# Mutating a nanobody against acyl carrier protein

A phenylalanine stands out from a helix of the target, an acyl carrier protein from Alphaproteobacteria. The site around it includes aliphatic side chains, acidic loops and a short strand.

Target sequence: MASVEEEIYDIVSDKADVPREKLEREARLDDLEIESLDIVEIIFAIEEKFDIQIPYNANDQEMEFETVGHVVDAVKKVIEEQT

Starting nanobody: QVQLQESGGGLVQAGGSLRLSCTTSGFTVDNYVDSWFRQAPGEEREFVGEILSGVRLTRYADSVKGRFTISRDNAKNTFYLQMNSLKTEDTAVYYCARLLITRRGGGIILEIPWGQGTQVTVSS

Here is the predicted structure of the unmutated complex.
């Protein structure tokens, strides 16, 4: 069974054409050259994969991400809150 | 700053239809996700559906699939929720929201401005 972290890495690699080996918690998002449309598609894919809604974290209206690890941790938090 | 305002709520009989509008202003990004949520008294806010800005990709909660449709009119800076075959269980305050994706320095910022809400009441 793939972990949440591994599933997120697979989605990012597939949607953004990022080599899977570059994906680790410390990887900085600006180094991965991910396009804005790819970010939106990654969000949709994450929502579908985990049956969650990213905007549903209704008490937080702004989230900032610098690394892949920040994205992973935010998704895990949303999964815990919605499951 | 992006501002959202819902309109079009009201009282409708079960089986009826209603169209909600969300007018947006202050747009500052190329890509975003437009969404609708609802909240009945004493309950948590529930996802209804969403639409991706650059592609006509939509996603709906199971409870509304086949009955509700999201659409956009970019010329009017407005997106819509068309509600058909309404049920009393659809009674709620409906909120629109926009997920904004912004690049800043070395990171990505997600912002989720919400509207004020519009009441929809479905009578039997």
């Amino acid at each position: 069974m793939a972990s949440v972290e591994e599933e997120i890495y697979d989605i990012v690699s597939d949607k953004a054409d990022v080599p899977r080996e570059k994906l680790e918690r410390e990887a900085r998002l600006d180094d991965l050259e991910i396009e804005s449309l790819d970010i939106v598609e990654i969000i949709f894919a994450i929502e579908e994969k985990f049956d969650i809604q990213i905007p549903y974290n209704a008490n937080d209206q702004e989230m900032e991400f610098e690394t892949v690890g920040h994205v992973v941790d935010a998704v895990k938090k949303v999964i815990e809150e919605q499951t | 700053q992006v501002q959202l305002q819902e309109s079009g709520g009201g009282l409708v009989q079960a089986g009826g239809s209603l169209r909600l509008s969300c007018t947006t202003s202050g747009f500052t990004v190329d890509n975003y996700v437009d969404s609708w949520f609802r909240q009945a008294p004493g309950e948590e806010r529930e996802f209804v559906g969403e639409i991706l800005s650059g592609v006509r990709l939509t996603r709906y909660a199971d409870s509304v699939k086949g009955r509700f449709t999201i659409s956009r009119d970019n010329a009017k800076n407005t997106f819509y929720l068309q509600m058909n075959s309404l049920k009393t269980e659809d009674t709620a305050v409906y909120y629109c929201a926009r997920l904004l994706i912004t690049r800043r320095g070395g990171g990505i910022i997600l912002e989720i401005p919400w509207g004020q809400g519009t009441q929809v009441t479905v009578s039997s």

All structures and outcomes here are computed from models of the binding interface rather than measured. Each trial mutates the parent sequence, meaning the best design so far. Numbering is sequential along each chain, not by an antibody scheme, and residues belong to the nanobody unless marked as the target's.

## 1. Ile108Arg

For binding, should Ile108Arg be kept or tossed?

Prediction: Toss; binding worsens. In CDR3, Ile108 rests against target Leu29 and Ile39 and forms a backbone hydrogen bond with target Phe65. The variant cannot be placed reliably, plausibly because a charged side chain suits this greasy patch poorly.

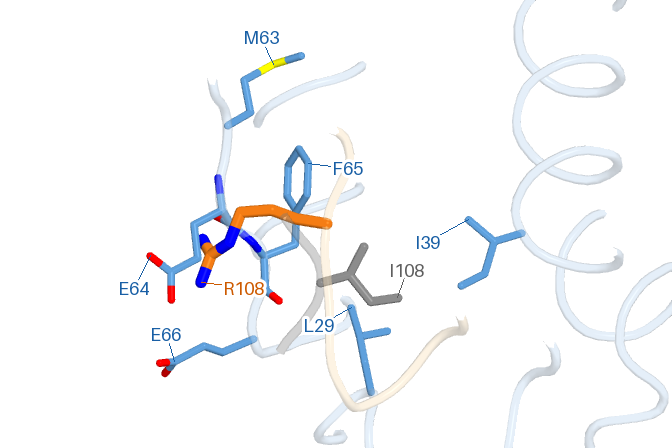
Ile108Arg laid onto the parent's pose, with the old side chain gray, the new one orange, and target residues including Leu29, Ile39 and Phe65 blue. These views use one predicted model apiece and draw its polar contacts as dashes; the text goes by what most predictions agree on, which may be fewer bonds.

## 2. Gly107Lys + Ile109Thr

Does Gly107Lys + Ile109Thr make the nanobody less effective at binding?

Prediction: No, more effective. Gly107 only grazes the target, whereas Lys107 forms a salt bridge with target Glu64 and lies against target Glu66. Thr109 keeps isoleucine's contacts with target Glu62 and Glu64, and Arg59 gains a salt bridge to target Glu47. Charge pairing probably helps, although neither mutation is tested alone. Both carry forward.

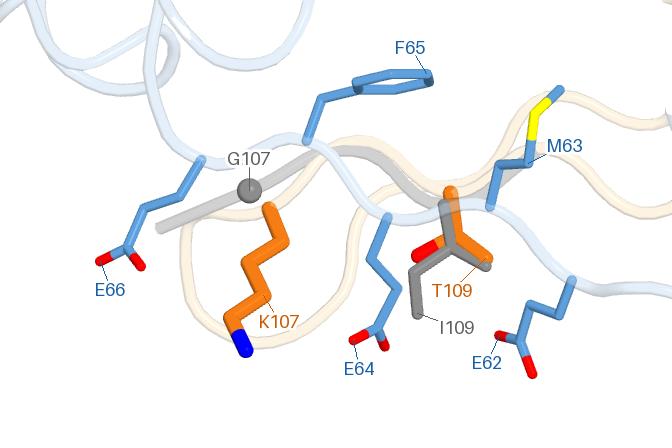
Gly107Lys + Ile109Thr beside target Glu62, Glu64 and Glu66.

## 3. Leu99Trp + Gly106Ser

Is binding increased, decreased or unchanged by Leu99Trp + Gly106Ser?

Prediction: Greatly decreased. In the parent sequence, Leu99 touches target Ile43, while Gly106 skims target Asp30, Phe65 and Glu66. No dependable pose emerges for the variant. Added bulk at either position could crowd the interface.

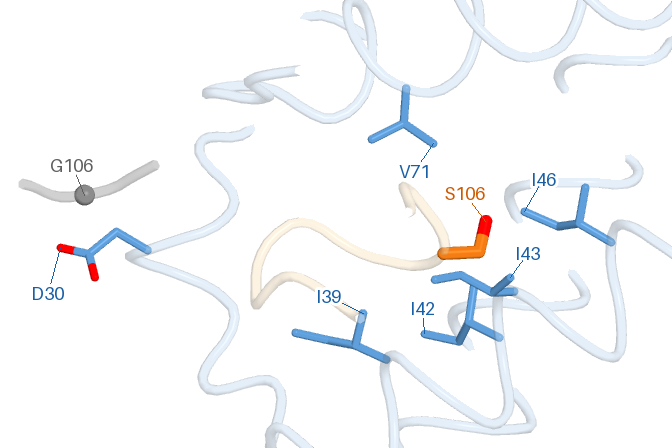
Gly106Ser laid onto the parent's pose, with target residues including Asp30, Ile39 and Ile43.

## 4. Thr102Ile

Would you expect Thr102Ile to loosen the nanobody's hold?

Prediction: No, it tightens it. Neither residue makes steady contact with the target, and Glu111 stops leaning on target Glu62. These contacts do not explain the gain. Ile102 joins the parent sequence.

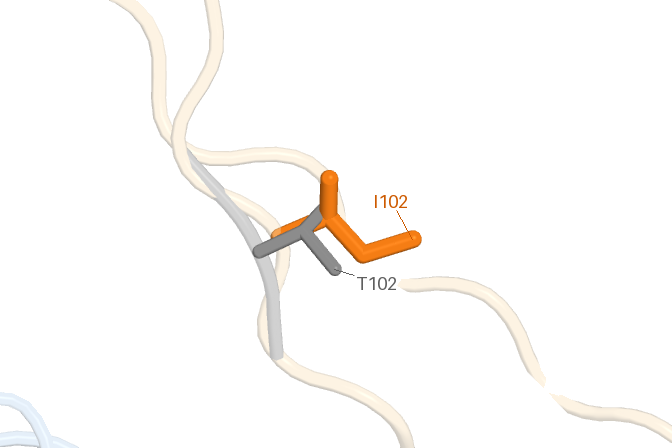
Thr102Ile, with no target residue close enough to draw.

## 5. Leu57Phe + Ile108Leu

Where does Leu57Phe + Ile108Leu land relative to the parent sequence?

Prediction: Below it. Leu57 in CDR2 sits against target Phe44, which Phe57 scarcely reaches despite its larger size. Leu108 retains isoleucine's packing partners and backbone hydrogen bond. The visible loss is at position 57, but altered branching at 108 may also cost something.

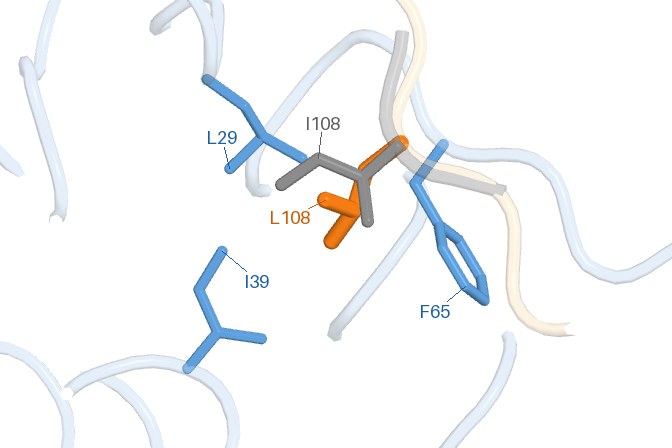
Ile108Leu beside target Leu29, Ile39 and Phe65.

## 6. Asn31Ile + Lys107Glu

Asn31Ile + Lys107Glu: keep or toss?

Prediction: Toss; binding worsens sharply. The nanobody adopts a different pose, with position 31 in CDR1 moving from target Ser36 and Leu37 to target Val40, Phe44 and Tyr56. Glu107 loses lysine's salt bridge and finds no steady partner. Repulsion from target Glu64 and Glu66 is a likely contributor, though the two mutations cannot be separated.

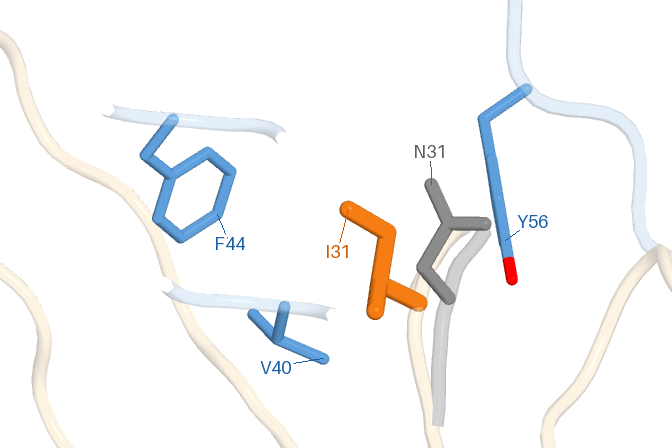
Asn31Ile near target Val40, Phe44 and Tyr56, with the parent laid onto the new pose.

## 7. Thr109Pro

Does Thr109Pro render the nanobody less effective at binding?

Prediction: Yes, far less effective. Thr109 contacts target Glu64, between two residues that hydrogen-bond to the backbone of the target strand. The variant has no trustworthy pose. Proline's ring restricts the backbone and may distort this strand pairing.

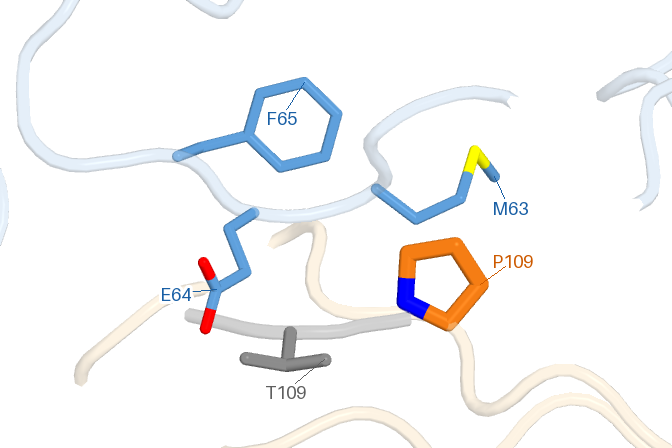
Thr109Pro laid onto the parent's pose beside target Met63, Glu64 and Phe65.

## 8. Gly106Ile

How would you classify binding after Gly106Ile: increased, decreased or unchanged?

Prediction: Greatly decreased. Gly106 brushes target Arg28, Asp30, Phe65 and Glu66, and the variant cannot be positioned with confidence. The loop may need glycine's small size or backbone freedom, which would also fit the serine result in trial 3.

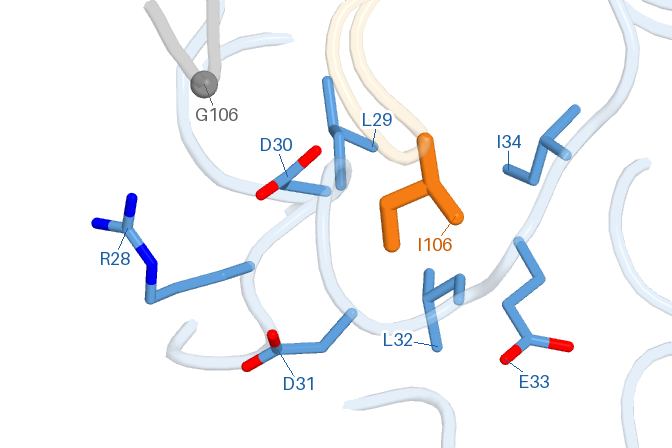
Gly106Ile laid onto the parent's pose near target Arg28 through Ile34.

## 9. Asn31Tyr

Would you expect Asn31Tyr to loosen the hold on the target?

Prediction: Yes, it loosens. Asn31 meets target Ser36 and Leu37, but tyrosine keeps only the serine contact. Elsewhere, Leu110 loses its packing against target Met63, and Trp114 parts from target Tyr56. The large ring may nudge the nanobody out of its close fit.

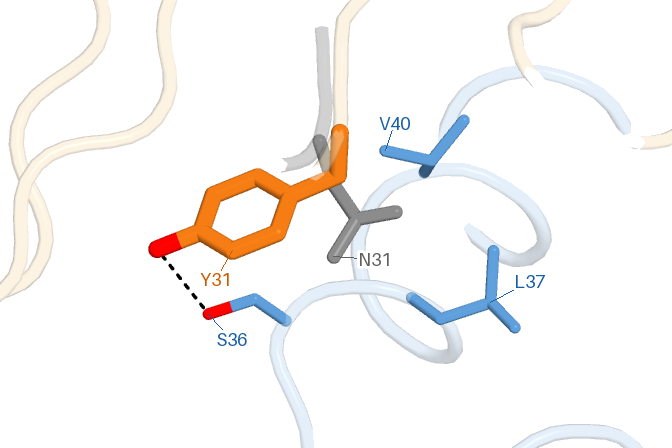
Asn31Tyr beside target Ser36, Leu37 and Val40.

## 10. Arg59Asn + Ile112Trp

Where does Arg59Asn + Ile112Trp rank against the parent sequence?

Prediction: Below it. Arg59 lies along target Phe44, Glu47 and Glu48, forms salt bridges with target Glu47 and Asp51, and hydrogen-bonds to the backbone of target Ile52. The short, neutral asparagine hardly reaches the target.

Trp112 trades isoleucine's contact with target Tyr56 for target Pro55, Gln61, Glu62 and Met63, and adds a backbone hydrogen bond. These gains apparently cannot offset the losses, which also include packing by Leu110 and Trp114.

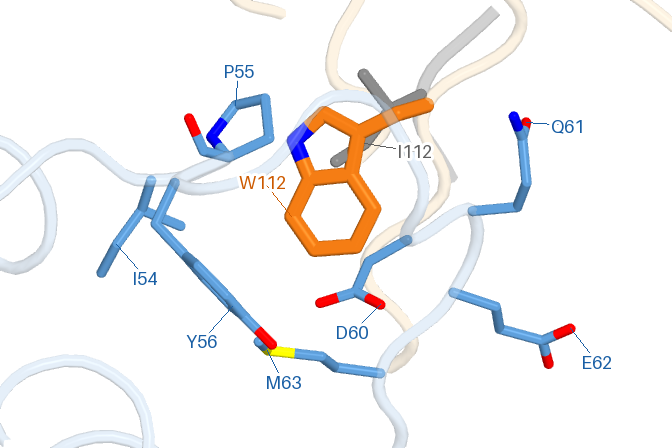
Ile112Trp among target Pro55, Tyr56, Gln61, Glu62 and Met63.

## 11. Asn31Met + Leu52Gln

Is Asn31Met + Leu52Gln one to keep or toss?

Prediction: Toss; binding becomes much worse. Met31 keeps asparagine's partners and adds target Val40, while Gln52 meets target Val40 and Phe44 as leucine does. Packing around that phenylalanine shifts, with Val33 and Glu50 arriving and Arg59 leaving. Contacts alone do not explain so large a drop, but burying a polar amide against hydrophobic residues may be costly.

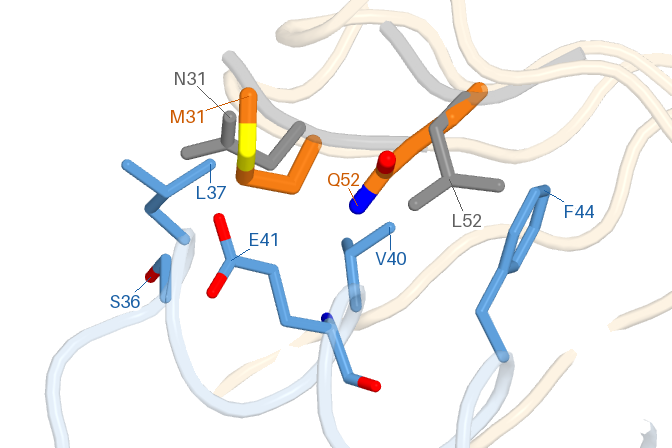
Asn31Met + Leu52Gln facing target Ser36, Leu37, Val40 and Phe44.

## 12. Asn31Val + Leu57Phe

Does Asn31Val + Leu57Phe make binding less effective?

Prediction: Yes, much less effective. In the parent sequence, Asn31 touches target Ser36 and Leu37, and Leu57 touches target Phe44. The variant yields no reliable pose to compare. Both mutations face the same helix and may disturb the fit along it.

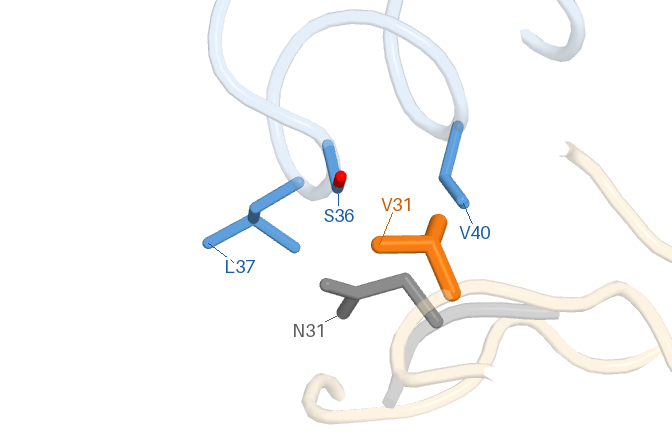
Asn31Val laid onto the parent's pose near target Ser36, Leu37 and Val40.

## 13. Ser35Thr

Does Ser35Thr leave binding increased, decreased or unchanged?

Prediction: Essentially unchanged. Ser35 only grazes target Tyr56, whereas threonine presses against it and forms a hydrogen bond. Meanwhile Leu99 loses contact with target Ile43, perhaps cancelling the benefit. The parent sequence keeps Ser35.

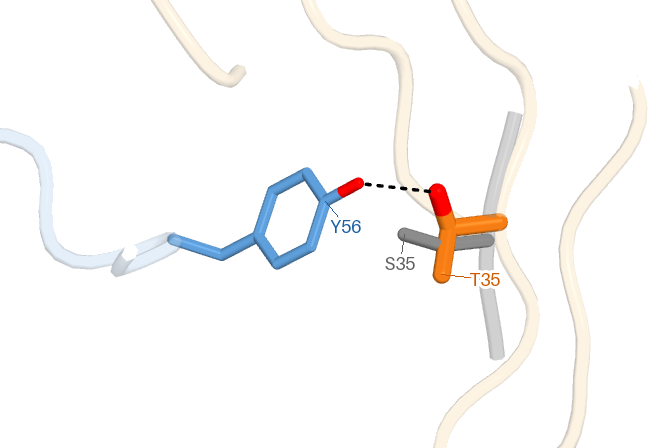
Ser35Thr beside target Tyr56.

## 14. Arg103Ser + Leu110Ile

Would you expect Arg103Ser + Leu110Ile to loosen the nanobody's grip?

Prediction: Yes, it loosens. Arg103 hydrogen-bonds to the backbone of target Ile34 and touches target Glu35, while serine makes no lasting contact. Ile110 keeps the backbone bond to target Met63 and the contact with target Phe65, but loses leucine's packing against target Ile43 and Met63. Shorter reach at either position could outweigh gains elsewhere, such as a salt bridge from Lys107 to target Glu66.

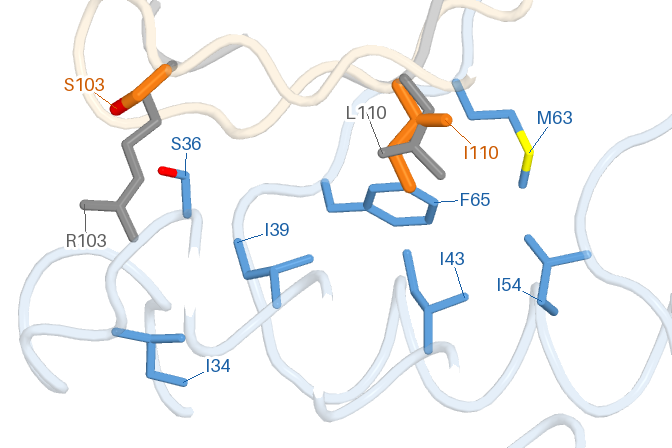
Arg103Ser + Leu110Ile with target Ile34, Ile43, Met63 and Phe65.

## 15. Val55Gly + Thr109Ile

Where does Val55Gly + Thr109Ile land relative to the parent sequence?

Prediction: Above it. Glycine gives up only valine's faint contact with target Glu41. Restoring Ile109 extends packing from target Glu64 to target Glu62 as well. Arg103 also gains a hydrogen bond to target Ser36, and Trp114 meets target Ala58. Broader packing or a freer CDR2 could contribute, but neither is isolated. Both mutations carry forward.

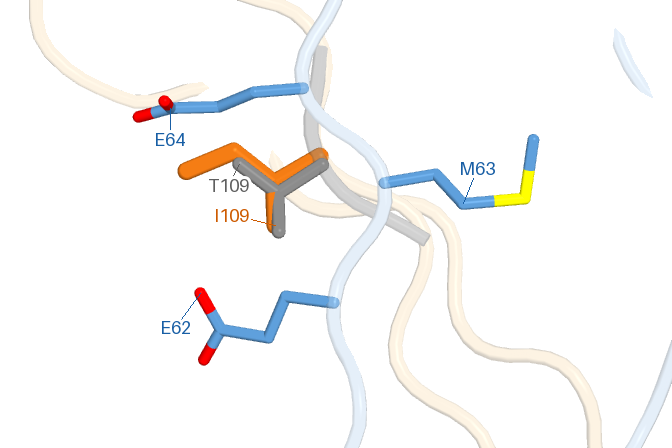
Thr109Ile beside target Glu62, Met63 and Glu64.

## 16. Ile101Thr

For binding, should Ile101Thr be kept or tossed?

Prediction: Toss; binding worsens. Ile101 covers target Ile39 and Val40. Threonine gains a hydrogen bond to the backbone of target Ser36 but loses target Val40, as do Val33 and Leu52. New polar contacts, including a salt bridge from Arg103 to target Asp30, seem a poor exchange for that hydrophobic cover.

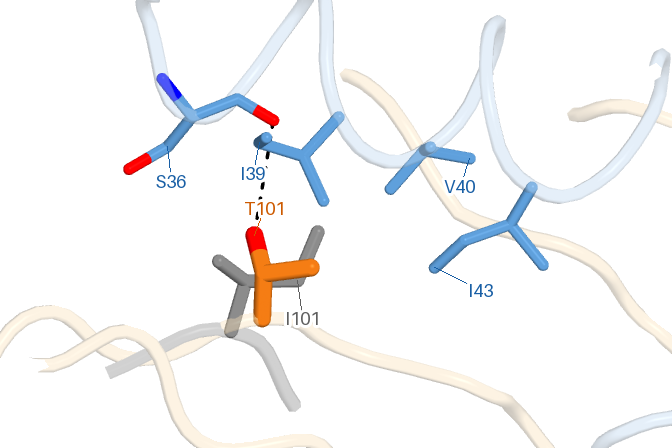
Ile101Thr facing target Ser36, Ile39, Val40 and Ile43.

## 17. Glu111Ser

Does Glu111Ser render the nanobody less effective at binding?

Prediction: No, about equally effective. Glu111 sits near the like-charged target Glu62. Serine removes that pairing and only skims target Gln61 and Glu62, so the repulsion probably costs little. The parent sequence keeps Glu111.

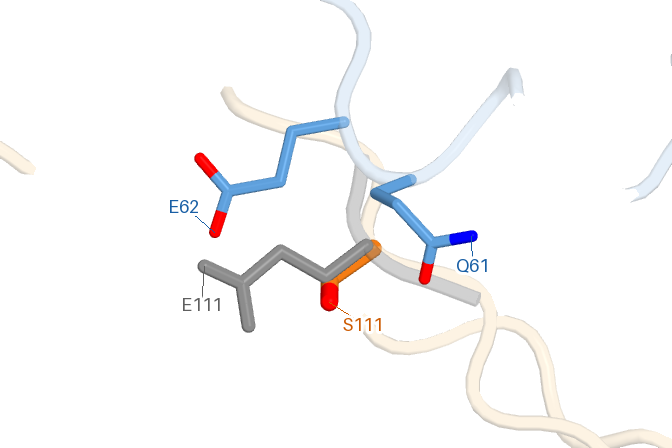
Glu111Ser near target Gln61 and Glu62.

## 18. Glu111Lys

Is binding increased, decreased or unchanged by Glu111Lys?

Prediction: Essentially unchanged. Lysine turns the like-charge pairing with target Glu62 into packing and a salt bridge. Water may screen the charges here, which would explain why acidic, neutral and basic residues fare alike. The mutation is not carried forward.

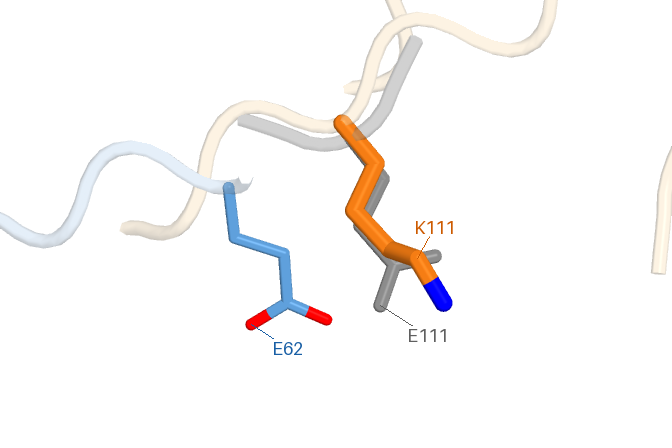
Glu111Lys beside target Glu62.

## The resulting design

The best design comes from trial 15 and differs from the start by Val55Gly + Thr102Ile + Gly107Lys. It is predicted to bind far better than the start, with moderate confidence in the modelled interface.

Final sequence: QVQLQESGGGLVQAGGSLRLSCTTSGFTVDNYVDSWFRQAPGEEREFVGEILSGGRLTRYADSVKGRFTISRDNAKNTFYLQMNSLKTEDTAVYYCARLLIIRRGGKIILEIPWGQGTQVTVSS

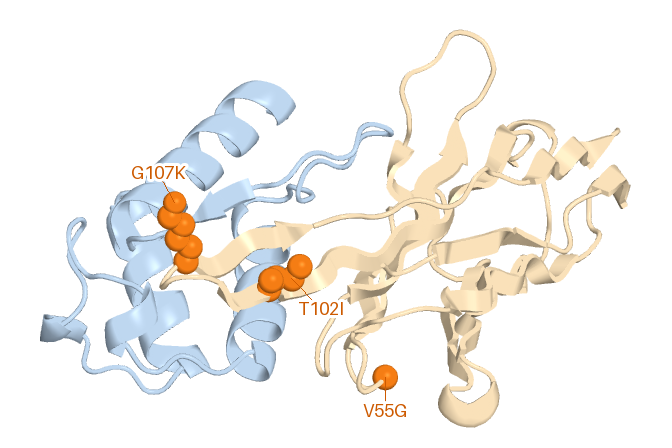
The whole final complex, with the target pale blue, the nanobody pale orange and the side chains that differ from the start as orange spheres.

## What this target wants from a binder

The predictions favor aliphatic side chains over the target's hydrophobic face. Leu52, Leu57 and Ile101 together cover target Ile39, Val40 and Phe44. Ile108 and Leu110 extend that cover while pairing their backbones with target Phe65 and Met63. Between them, position 109 accepts isoleucine or threonine.

Around this core, the models prefer long, basic side chains: Arg59 by target Glu47, Arg103 by target Ile34 and Glu35, and Lys107 by target Glu64. That evidence comes from paired mutations, and charge at 111 makes little difference. The models also favor Asn31, Gly106 and, for reasons the contacts leave open, Ile102.

The predictions argue against proline at 109, bulk at 31 or 106, and polar or charged replacements in the hydrophobic core. An extra hydrogen bond or salt bridge does not by itself improve predicted binding, especially when hydrophobic packing is lost along the way.